Researcher: The binder covers a patch of Pseudonocardiales bacterium acylphosphatase made of a helix rich in arginine and aromatic residues, neighbouring glycine-containing loops and parts of the strands.

The target sequence is: MGEHARLSAWVDGRVQGVGYRYWIRSRARDLGLRGSATNLPDGRVVVVVQGPRDACQSLLEAMDGDDAPGWVGRLVHTWGELAPEPDGFRVG

The starting design, a 91-residue minibinder, is: DIDDFLRSLQKEFSKLIDLESEEAAKVILNILLELLKISSDYEDFVQFIMFKMAKKGIKRLVDIVENNGFDKNPVMKKQVEQYKKDLKAMQ

Predicted starting complex, target first:
């Protein structure tokens, strides 16, 4: 089905308390991605997804796109090695 | 499917939010309260919808929530307190 990848992203800005994790979960589901979105104590959200590389890239672009809730100020991402991921998408 | 349910609800709420009506806002807020009674898993969805409502007017939303007692719910109270900080920062 194409090359699979694992994407980790740290999103800074007004991204907690605005439904950002729900919105990411909804987009990840549409893209067929597994993973999670977690609020960090410092106000950031960390997003980890795994699946087809083009789907991961599409989610990355959506994370700071115009349709995302809140305001993204800074986003840092990295591509990593595949790892076991439970089915579905978790919000923490 | 919970995700399908929430997506459908989001679409209906978006139509109501676009009306920019206090009565429509109260309908939404009452439904959000019922969701929070069912599970804390709905908190992010509630935050998402309230954020969309706030984009139509922060002060109007704060007034509706406080004047009708929706802020007795801790999730909604926290949201309104953040919106009040936002309003002060704009001054």
């Amino acid at each position: 089905m194409g090359e699979h990848a694992r994407l980790s992203a740290w999103v800074d800005g007004r991204v907690q308390g605005v439904g950002y994790r729900y919105w990411i979960r909804s987009r990840a589901r549409d893209l067929g991605l597994r993973g999670s979105a977690t609020n960090l104590p410092d106000g950031r959200v960390v997003v980890v997804v795994q699946g087809p590389r083009d789907a991961c890239q599409s989610l990355l672009e959506a994370m700071d796109g115009d349709d995302a809730p809140g305001w993204v100020g800074r986003l840092v991402h990295t591509w990593g090695e595949l790892a076991p991921e439970p089915d579905g998408f978790r919000v923490g | 499917d919970i995700d399908d349910f929430l997506r459908s609800l989001q679409k209906e709420f978006s139509k109501l939010i676009d009306l920019e009506s206090e009565e429509a806002a109260k309908v939404i807020l009452n439904i959000l309260l019922e969701l929070l009674k069912i599970s804390s898993d709905y908190e992010d969805f509630v935050q998402f919808i309230m954020f969309k409502m706030a984009k139509k007017g922060i002060k109007r939303l704060v007034d509706i929530v406080e004047n009708n007692g929706f802020d007795k719910n801790p999730v909604m109270k926290k949201q309104v307190e953040q919106y009040k900080k936002d309003l002060k920062a704009m001054q």

How do they meet?

Modeller: The binder's first helix lies against target Y22, R25, S26, R29 and D30. Its third helix covers target G17 to W23 and the loop at P69 and G70, and its fifth reaches target R14 and G17. Structures and outcomes alike are computed rather than measured, with each mutation's effect inferred from how a prediction rates the interface. Each trial is compared with the incumbent, the best design so far.

Researcher: The first trial pairs D4Y with F45Y. Binder D4 forms a salt bridge with target R29, and F45 rests against target Y22. Is binding increased, decreased or unchanged?

Modeller: Greatly decreased, in the prediction. No reliable pose emerges, so there are no new contacts to interpret, and neither mutation can be singled out. The starting design remains the incumbent.

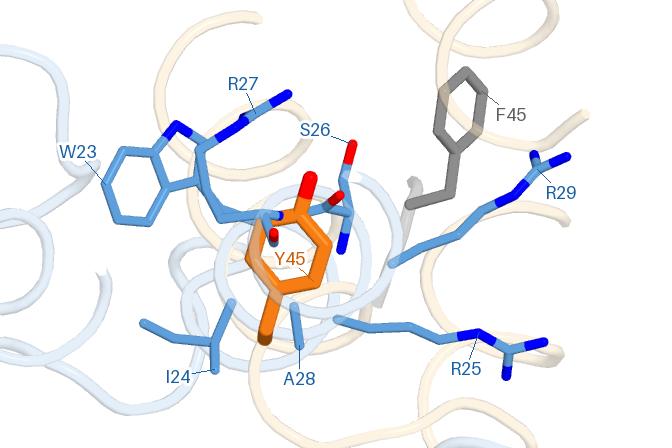
F45Y laid onto the earlier pose, with the old side chain gray, the new one orange and target residues W23 to R29 blue. In every panel, a dashed line is a polar contact in that particular model; the discussion ignores those that don't recur across predictions.

Researcher: Binder D3 pairs with target R25 and leans on R29. What happens to affinity with D3S?

Modeller: Predicted affinity falls sharply. Serine still touches target R29, but the salt bridge to R25 is gone. A negative charge probably matters beside these arginines.

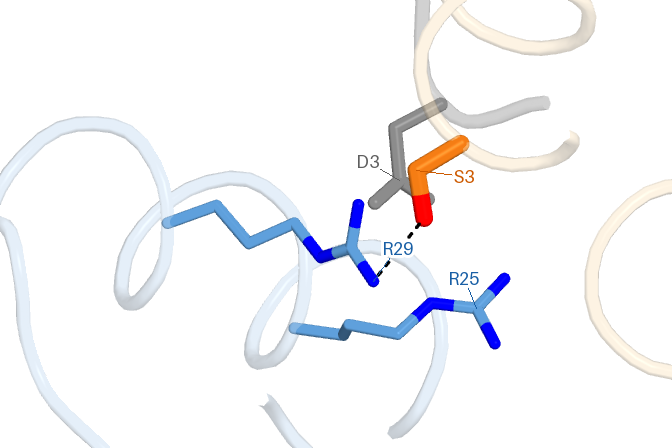
D3S with target R25 and R29.

Researcher: Binder D44 sits against target R21 and Y22 and forms a salt bridge with R21, while D86 pairs with target R14. Would D44E with D86W disrupt binding?

Modeller: Yes, modelled binding weakens. E44 keeps those contacts and adds hydrogen bonds to the backbone of target R21 and Y22. W86 lies against target R14, V18 and W71, and binder Q82 gains a hydrogen bond to the backbone of target G17. The lost charge pair at 86 may outweigh these additions, though the two mutations are not separated.

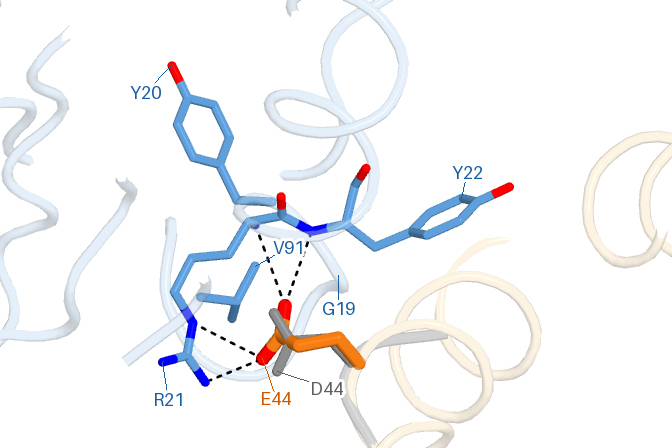
D44E with target G19, Y20, R21, Y22 and V91.

Researcher: Back to binder D4 and its salt bridge with target R29. How would you classify the effect of D4E?

Modeller: Predicted binding is essentially unchanged, and the incumbent stays. The glutamate makes no lasting contact with the target, which suggests that this particular bridge is dispensable.

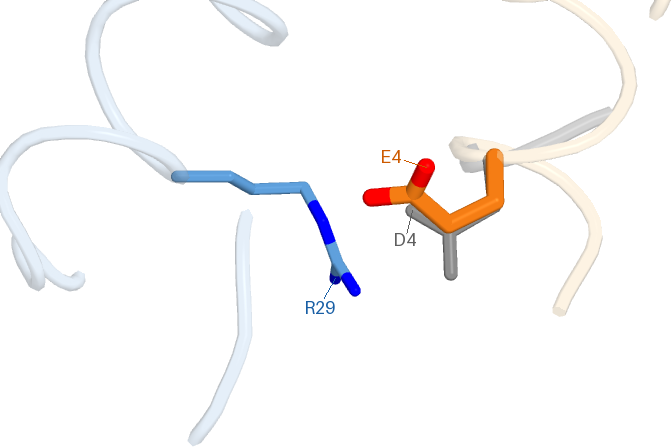
D4E with target R29.

Researcher: What happens to affinity when D44L replaces the aspartate lying against target R21 and Y22?

Modeller: It is predicted to drop steeply. The binder adopts a different pose, with L44 against target R14 and W71. Leucine cannot pair with arginine, so the acid probably helps hold the binder in register.

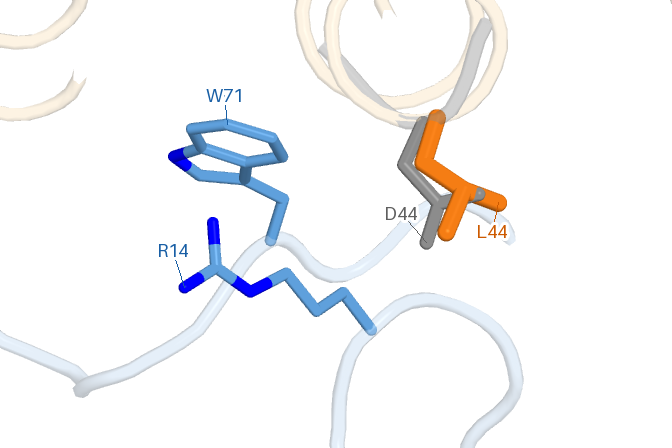
D44L with target R14 and W71, the old binder laid onto the new pose.

Researcher: Binder Q47 touches target G17 and V18, and D86 has its bridge to target R14. Would Q47N with D86Q disrupt binding?

Modeller: Yes, severely, according to the prediction. N47 touches the same residues, while Q86 hydrogen-bonds to target R14 and contacts W71. A neutral hydrogen bond may be a poor substitute for the salt bridge, but the shorter side chain at 47 could also contribute.

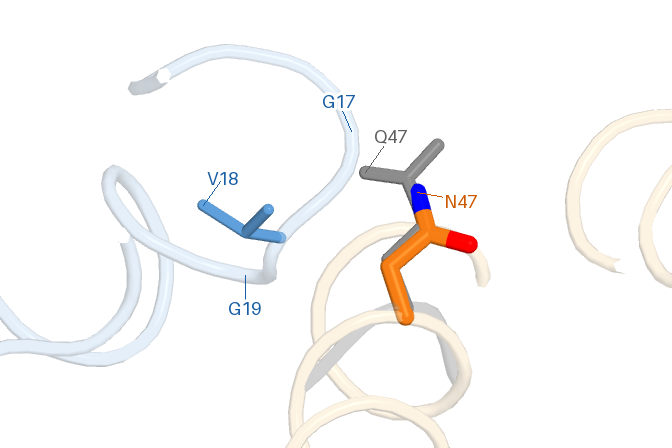
Q47N with target G17, V18 and G19.

Researcher: The next trial combines I2M and D86P. Binder I2 only grazes target R25, while D86 pairs with target R14. Is binding increased, decreased or unchanged?

Modeller: Computed binding is greatly decreased. M2 has no stable contact, and P86 hydrogen-bonds to target R14 through its own backbone. Binder L87 picks up target W71, and binder F51 loses target V18. Proline removes the charge and may distort the helix, although its share of the loss is not isolated.

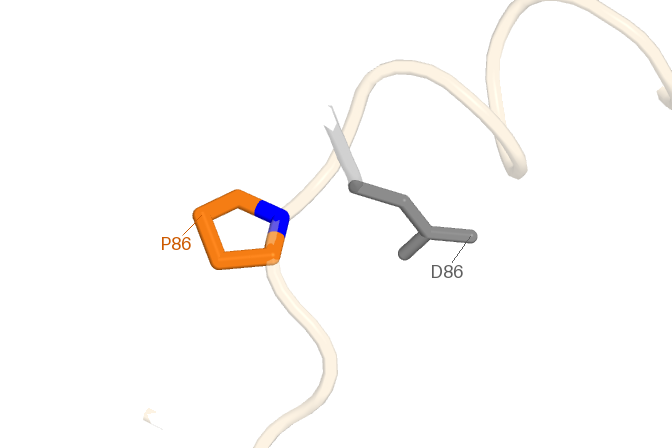
D86P, the old binder laid onto the new pose, with no target residue near enough to draw.

Researcher: Binder R7 hydrogen-bonds to target S26, forms a salt bridge with D30 and lies near R27 and R29. What does R7Q do to affinity?

Modeller: Predicted affinity rises, and R7Q is carried forward. Glutamine hydrogen-bonds to target S26 and D30, and to the backbone of S26. It likely relieves repulsion from the target's arginines while still satisfying the polar partners.

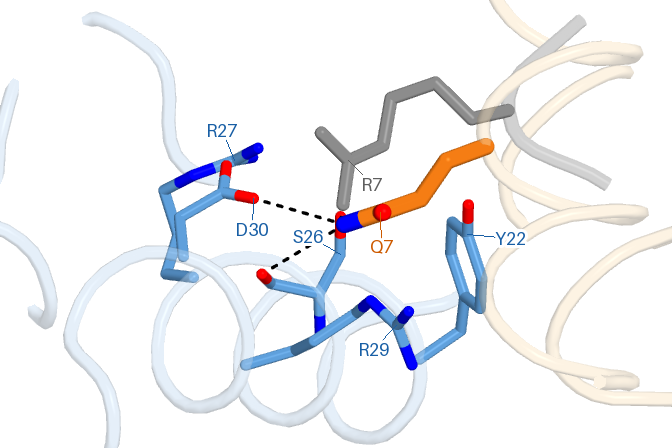
R7Q with target Y22, S26, R27, R29 and D30.

Researcher: Binder F48 nestles among target G19, Y22, W23 and P69. Would F48K disrupt binding?

Modeller: Yes, predicted binding is badly disrupted. The binder can no longer be placed with confidence. Presumably this largely nonpolar patch cannot accommodate a charge in place of the ring.

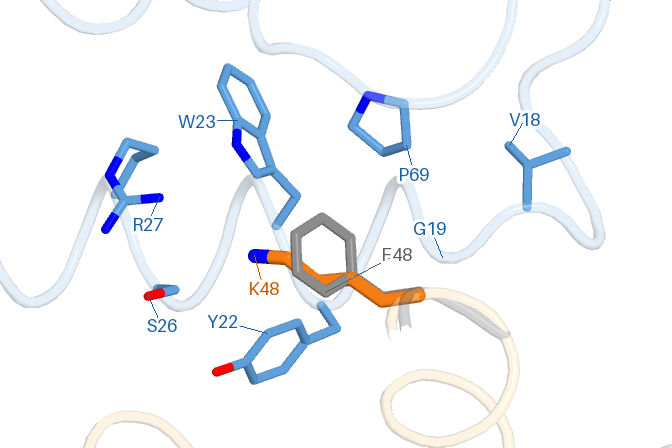
F48K laid onto the earlier pose, with target residues including G19, Y22, W23 and P69.

Researcher: Classify F45V, which changes the binder phenylalanine resting on target Y22.

Modeller: Expected binding is greatly decreased, again without a dependable pose. Valine is probably too short to replace the ring against the tyrosine, and it is also less favorable in a helix.

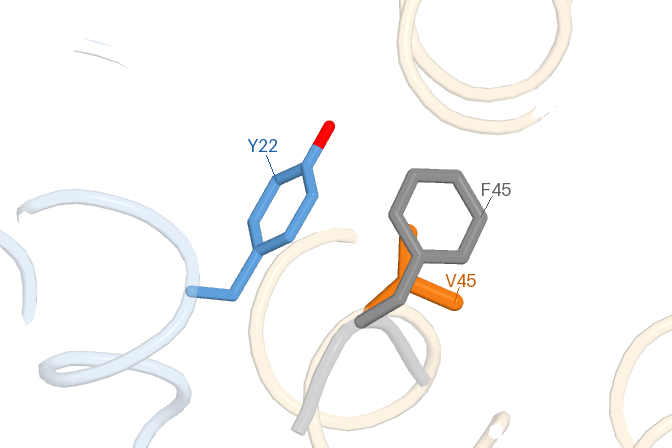
F45V with target Y22.

Researcher: Binder I2 brushes target R25, and Q47 lies on target G17 and V18. What happens to affinity with I2M and Q47E together?

Modeller: Modelled affinity rises, and both join R7Q in the incumbent. M2 still only brushes target R25. E47 touches target G17 and forms a salt bridge with R21. Binder D44 leaves that arginine for target R25 and V91, while binder F51 loses target P69. Giving each of the two arginines its own acid on the third helix plausibly explains the gain, but a contribution from I2M cannot be excluded.

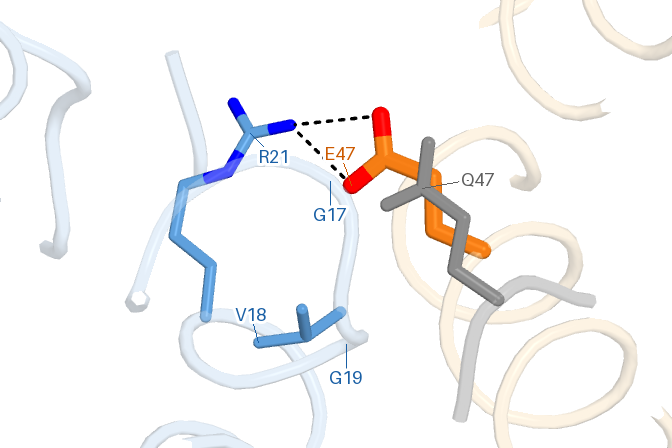
Q47E with target G17, V18, G19 and R21.

Researcher: The backbone of binder D41 hydrogen-bonds to target R25. Would D41E disrupt binding?

Modeller: Yes, the predicted loss is large. E41 has no persistent target contact. Binder D44 returns from target R25 and V91 to R21, and binder E47 loses its salt bridge, although contacts with target V18 and P69 return. The longer side chain seems to upset the neighbouring charge pairs despite keeping its own charge.

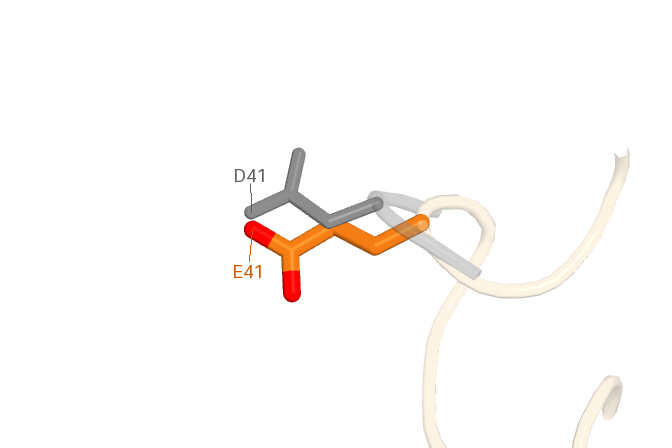
D41E, with no target residue near enough to draw.

Researcher: Binder G57 sits in a loop with no regular target contact. Does G57N leave binding increased, decreased or unchanged?

Modeller: About unchanged in the prediction, so it is not kept. N57 does not engage the target either. Binder Q7 loses its hydrogen bond to the backbone of target S26, apparently at little cost.

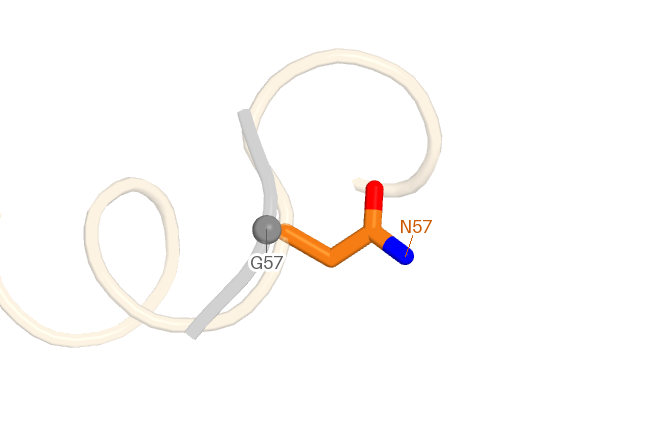
G57N, with no target residue within drawing range.

Researcher: What happens to affinity when F48L replaces the ring among target G19, Y22, W23 and P69?

Modeller: Computed affinity falls a long way. Leucine keeps the other partners but misses target W23. Binder Q10 loses its hydrogen bond to target Y22, Q7 loses its bond to the backbone of target S26, and D44 switches from target R25 to R21. New contacts from binder F51 and Q82, to target P69 and R14 respectively, do not compensate. The site seems to need the ring's size and shape as well as its hydrophobicity.

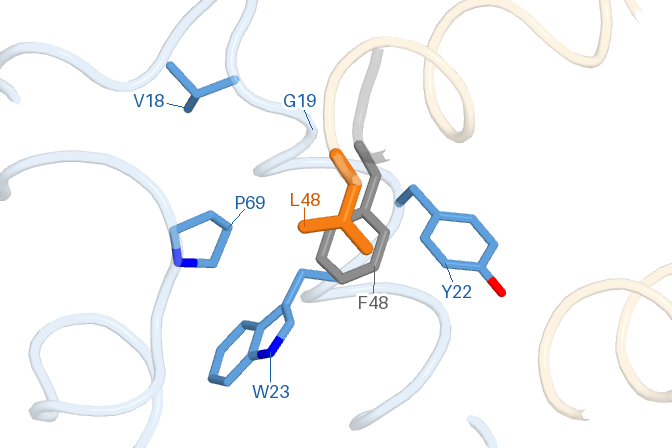
F48L with target V18, G19, Y22, W23 and P69.

Researcher: Binder V75, in the fifth helix, has no sustained contact with the target. Would V75F disrupt binding?

Modeller: No, it enhances predicted binding and enters the incumbent. F75 has no sustained target contact either. Binder Q82 now touches target R14, while binder Q79 loses its hydrogen bond to the backbone of target G17. These contacts do not clearly explain the gain; the ring may alter packing within the binder.

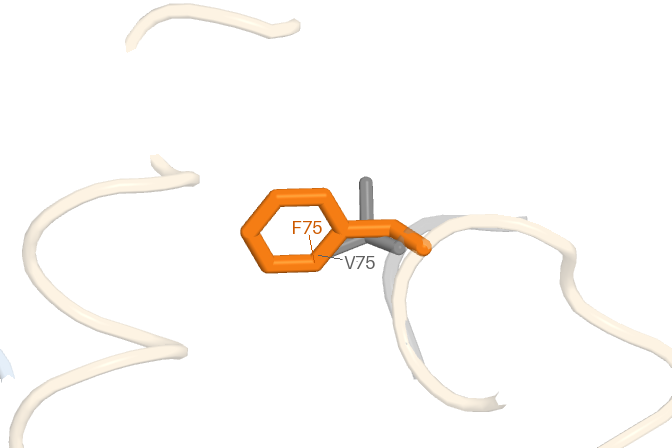
V75F, with no target residue close enough to show.

Researcher: Binder E47 touches target G17 and pairs with R21. How would you classify E47D?

Modeller: Predicted binding is decreased. D47 touches target G17 and V18 but makes no salt bridge, and binder D44 moves back to target R21 from R25 and V91. Binder F51 and Q79 regain their earlier contacts, while Q7 loses its bond to the target backbone. Aspartate is probably too short to reach the arginine from here.

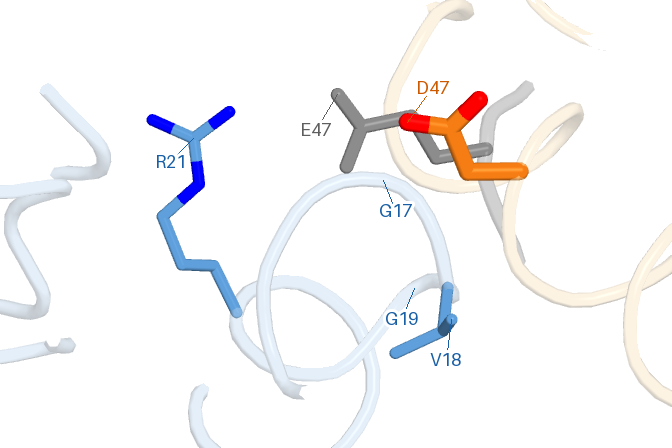
E47D with target G17, V18, G19 and R21.

Researcher: With V75F in place, binder F48 still contacts target G19, Y22, W23 and P69. What does F48L do to affinity in this background?

Modeller: Predicted affinity again falls sharply. Leucine misses target W23, and the same hydrogen bonds from binder Q7 and Q10 disappear, though F51 regains target P69. Binder D44 keeps its partner this time, which points to the missing ring rather than rearranged salt bridges as the likely cause.

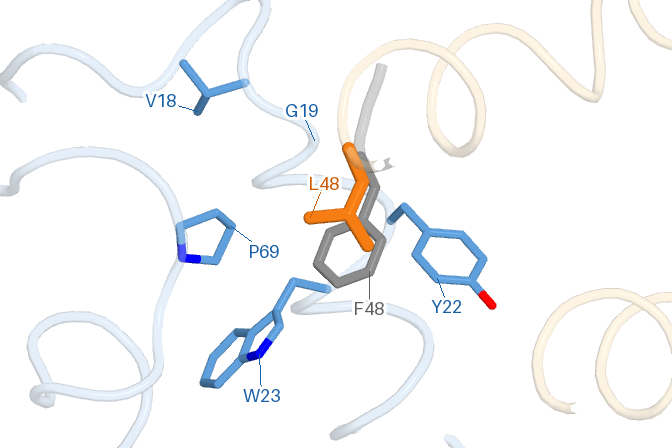
F48L in the V75F background, with target V18, G19, Y22, W23 and P69.

Researcher: Which design is best overall?

Modeller: The one carrying I2M, R7Q, Q47E and V75F. Its predicted binding is far better than the starting design's, and its interface is modelled with confidence.

Its sequence is: DMDDFLQSLQKEFSKLIDLESEEAAKVILNILLELLKISSDYEDFVEFIMFKMAKKGIKRLVDIVENNGFDKNPFMKKQVEQYKKDLKAMQ

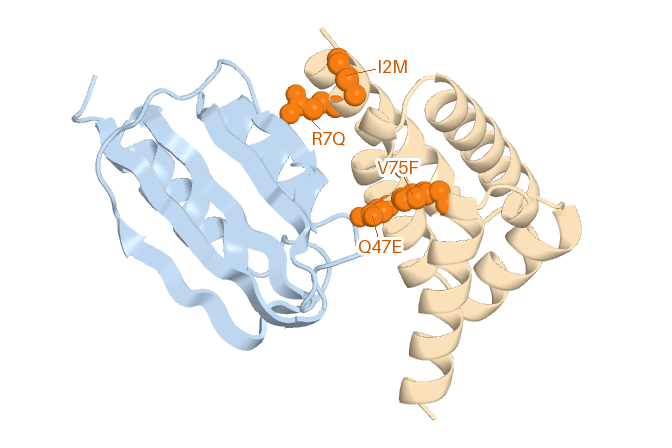
The whole final complex, with the target pale blue, the binder pale orange and side chains that differ from the start as orange spheres.

Researcher: What does this target want from a binder?

Modeller: The predictions favor an aromatic centre surrounded by well-placed acids. The centre is binder F45 against target Y22, and binder F48 against target G19, Y22, W23 and P69. Smaller aliphatic residues at either position fare badly, as does lysine at 48.

Around it, they favor binder D3 and D44 facing target R25, and a glutamate at 47 long enough to reach target R21. Binder D86 opposite target R14 also looks worth keeping, although it is only ever changed alongside another residue. At binder position 7, near the target's arginines, neutral glutamine is preferred to another positive charge. Away from direct contact, phenylalanine is favored over valine at 75.

The predictions argue against removing those key acids, and against assuming that aspartate and glutamate are interchangeable: the swap is tolerated at binder position 4, costly at 47 and very costly at 41.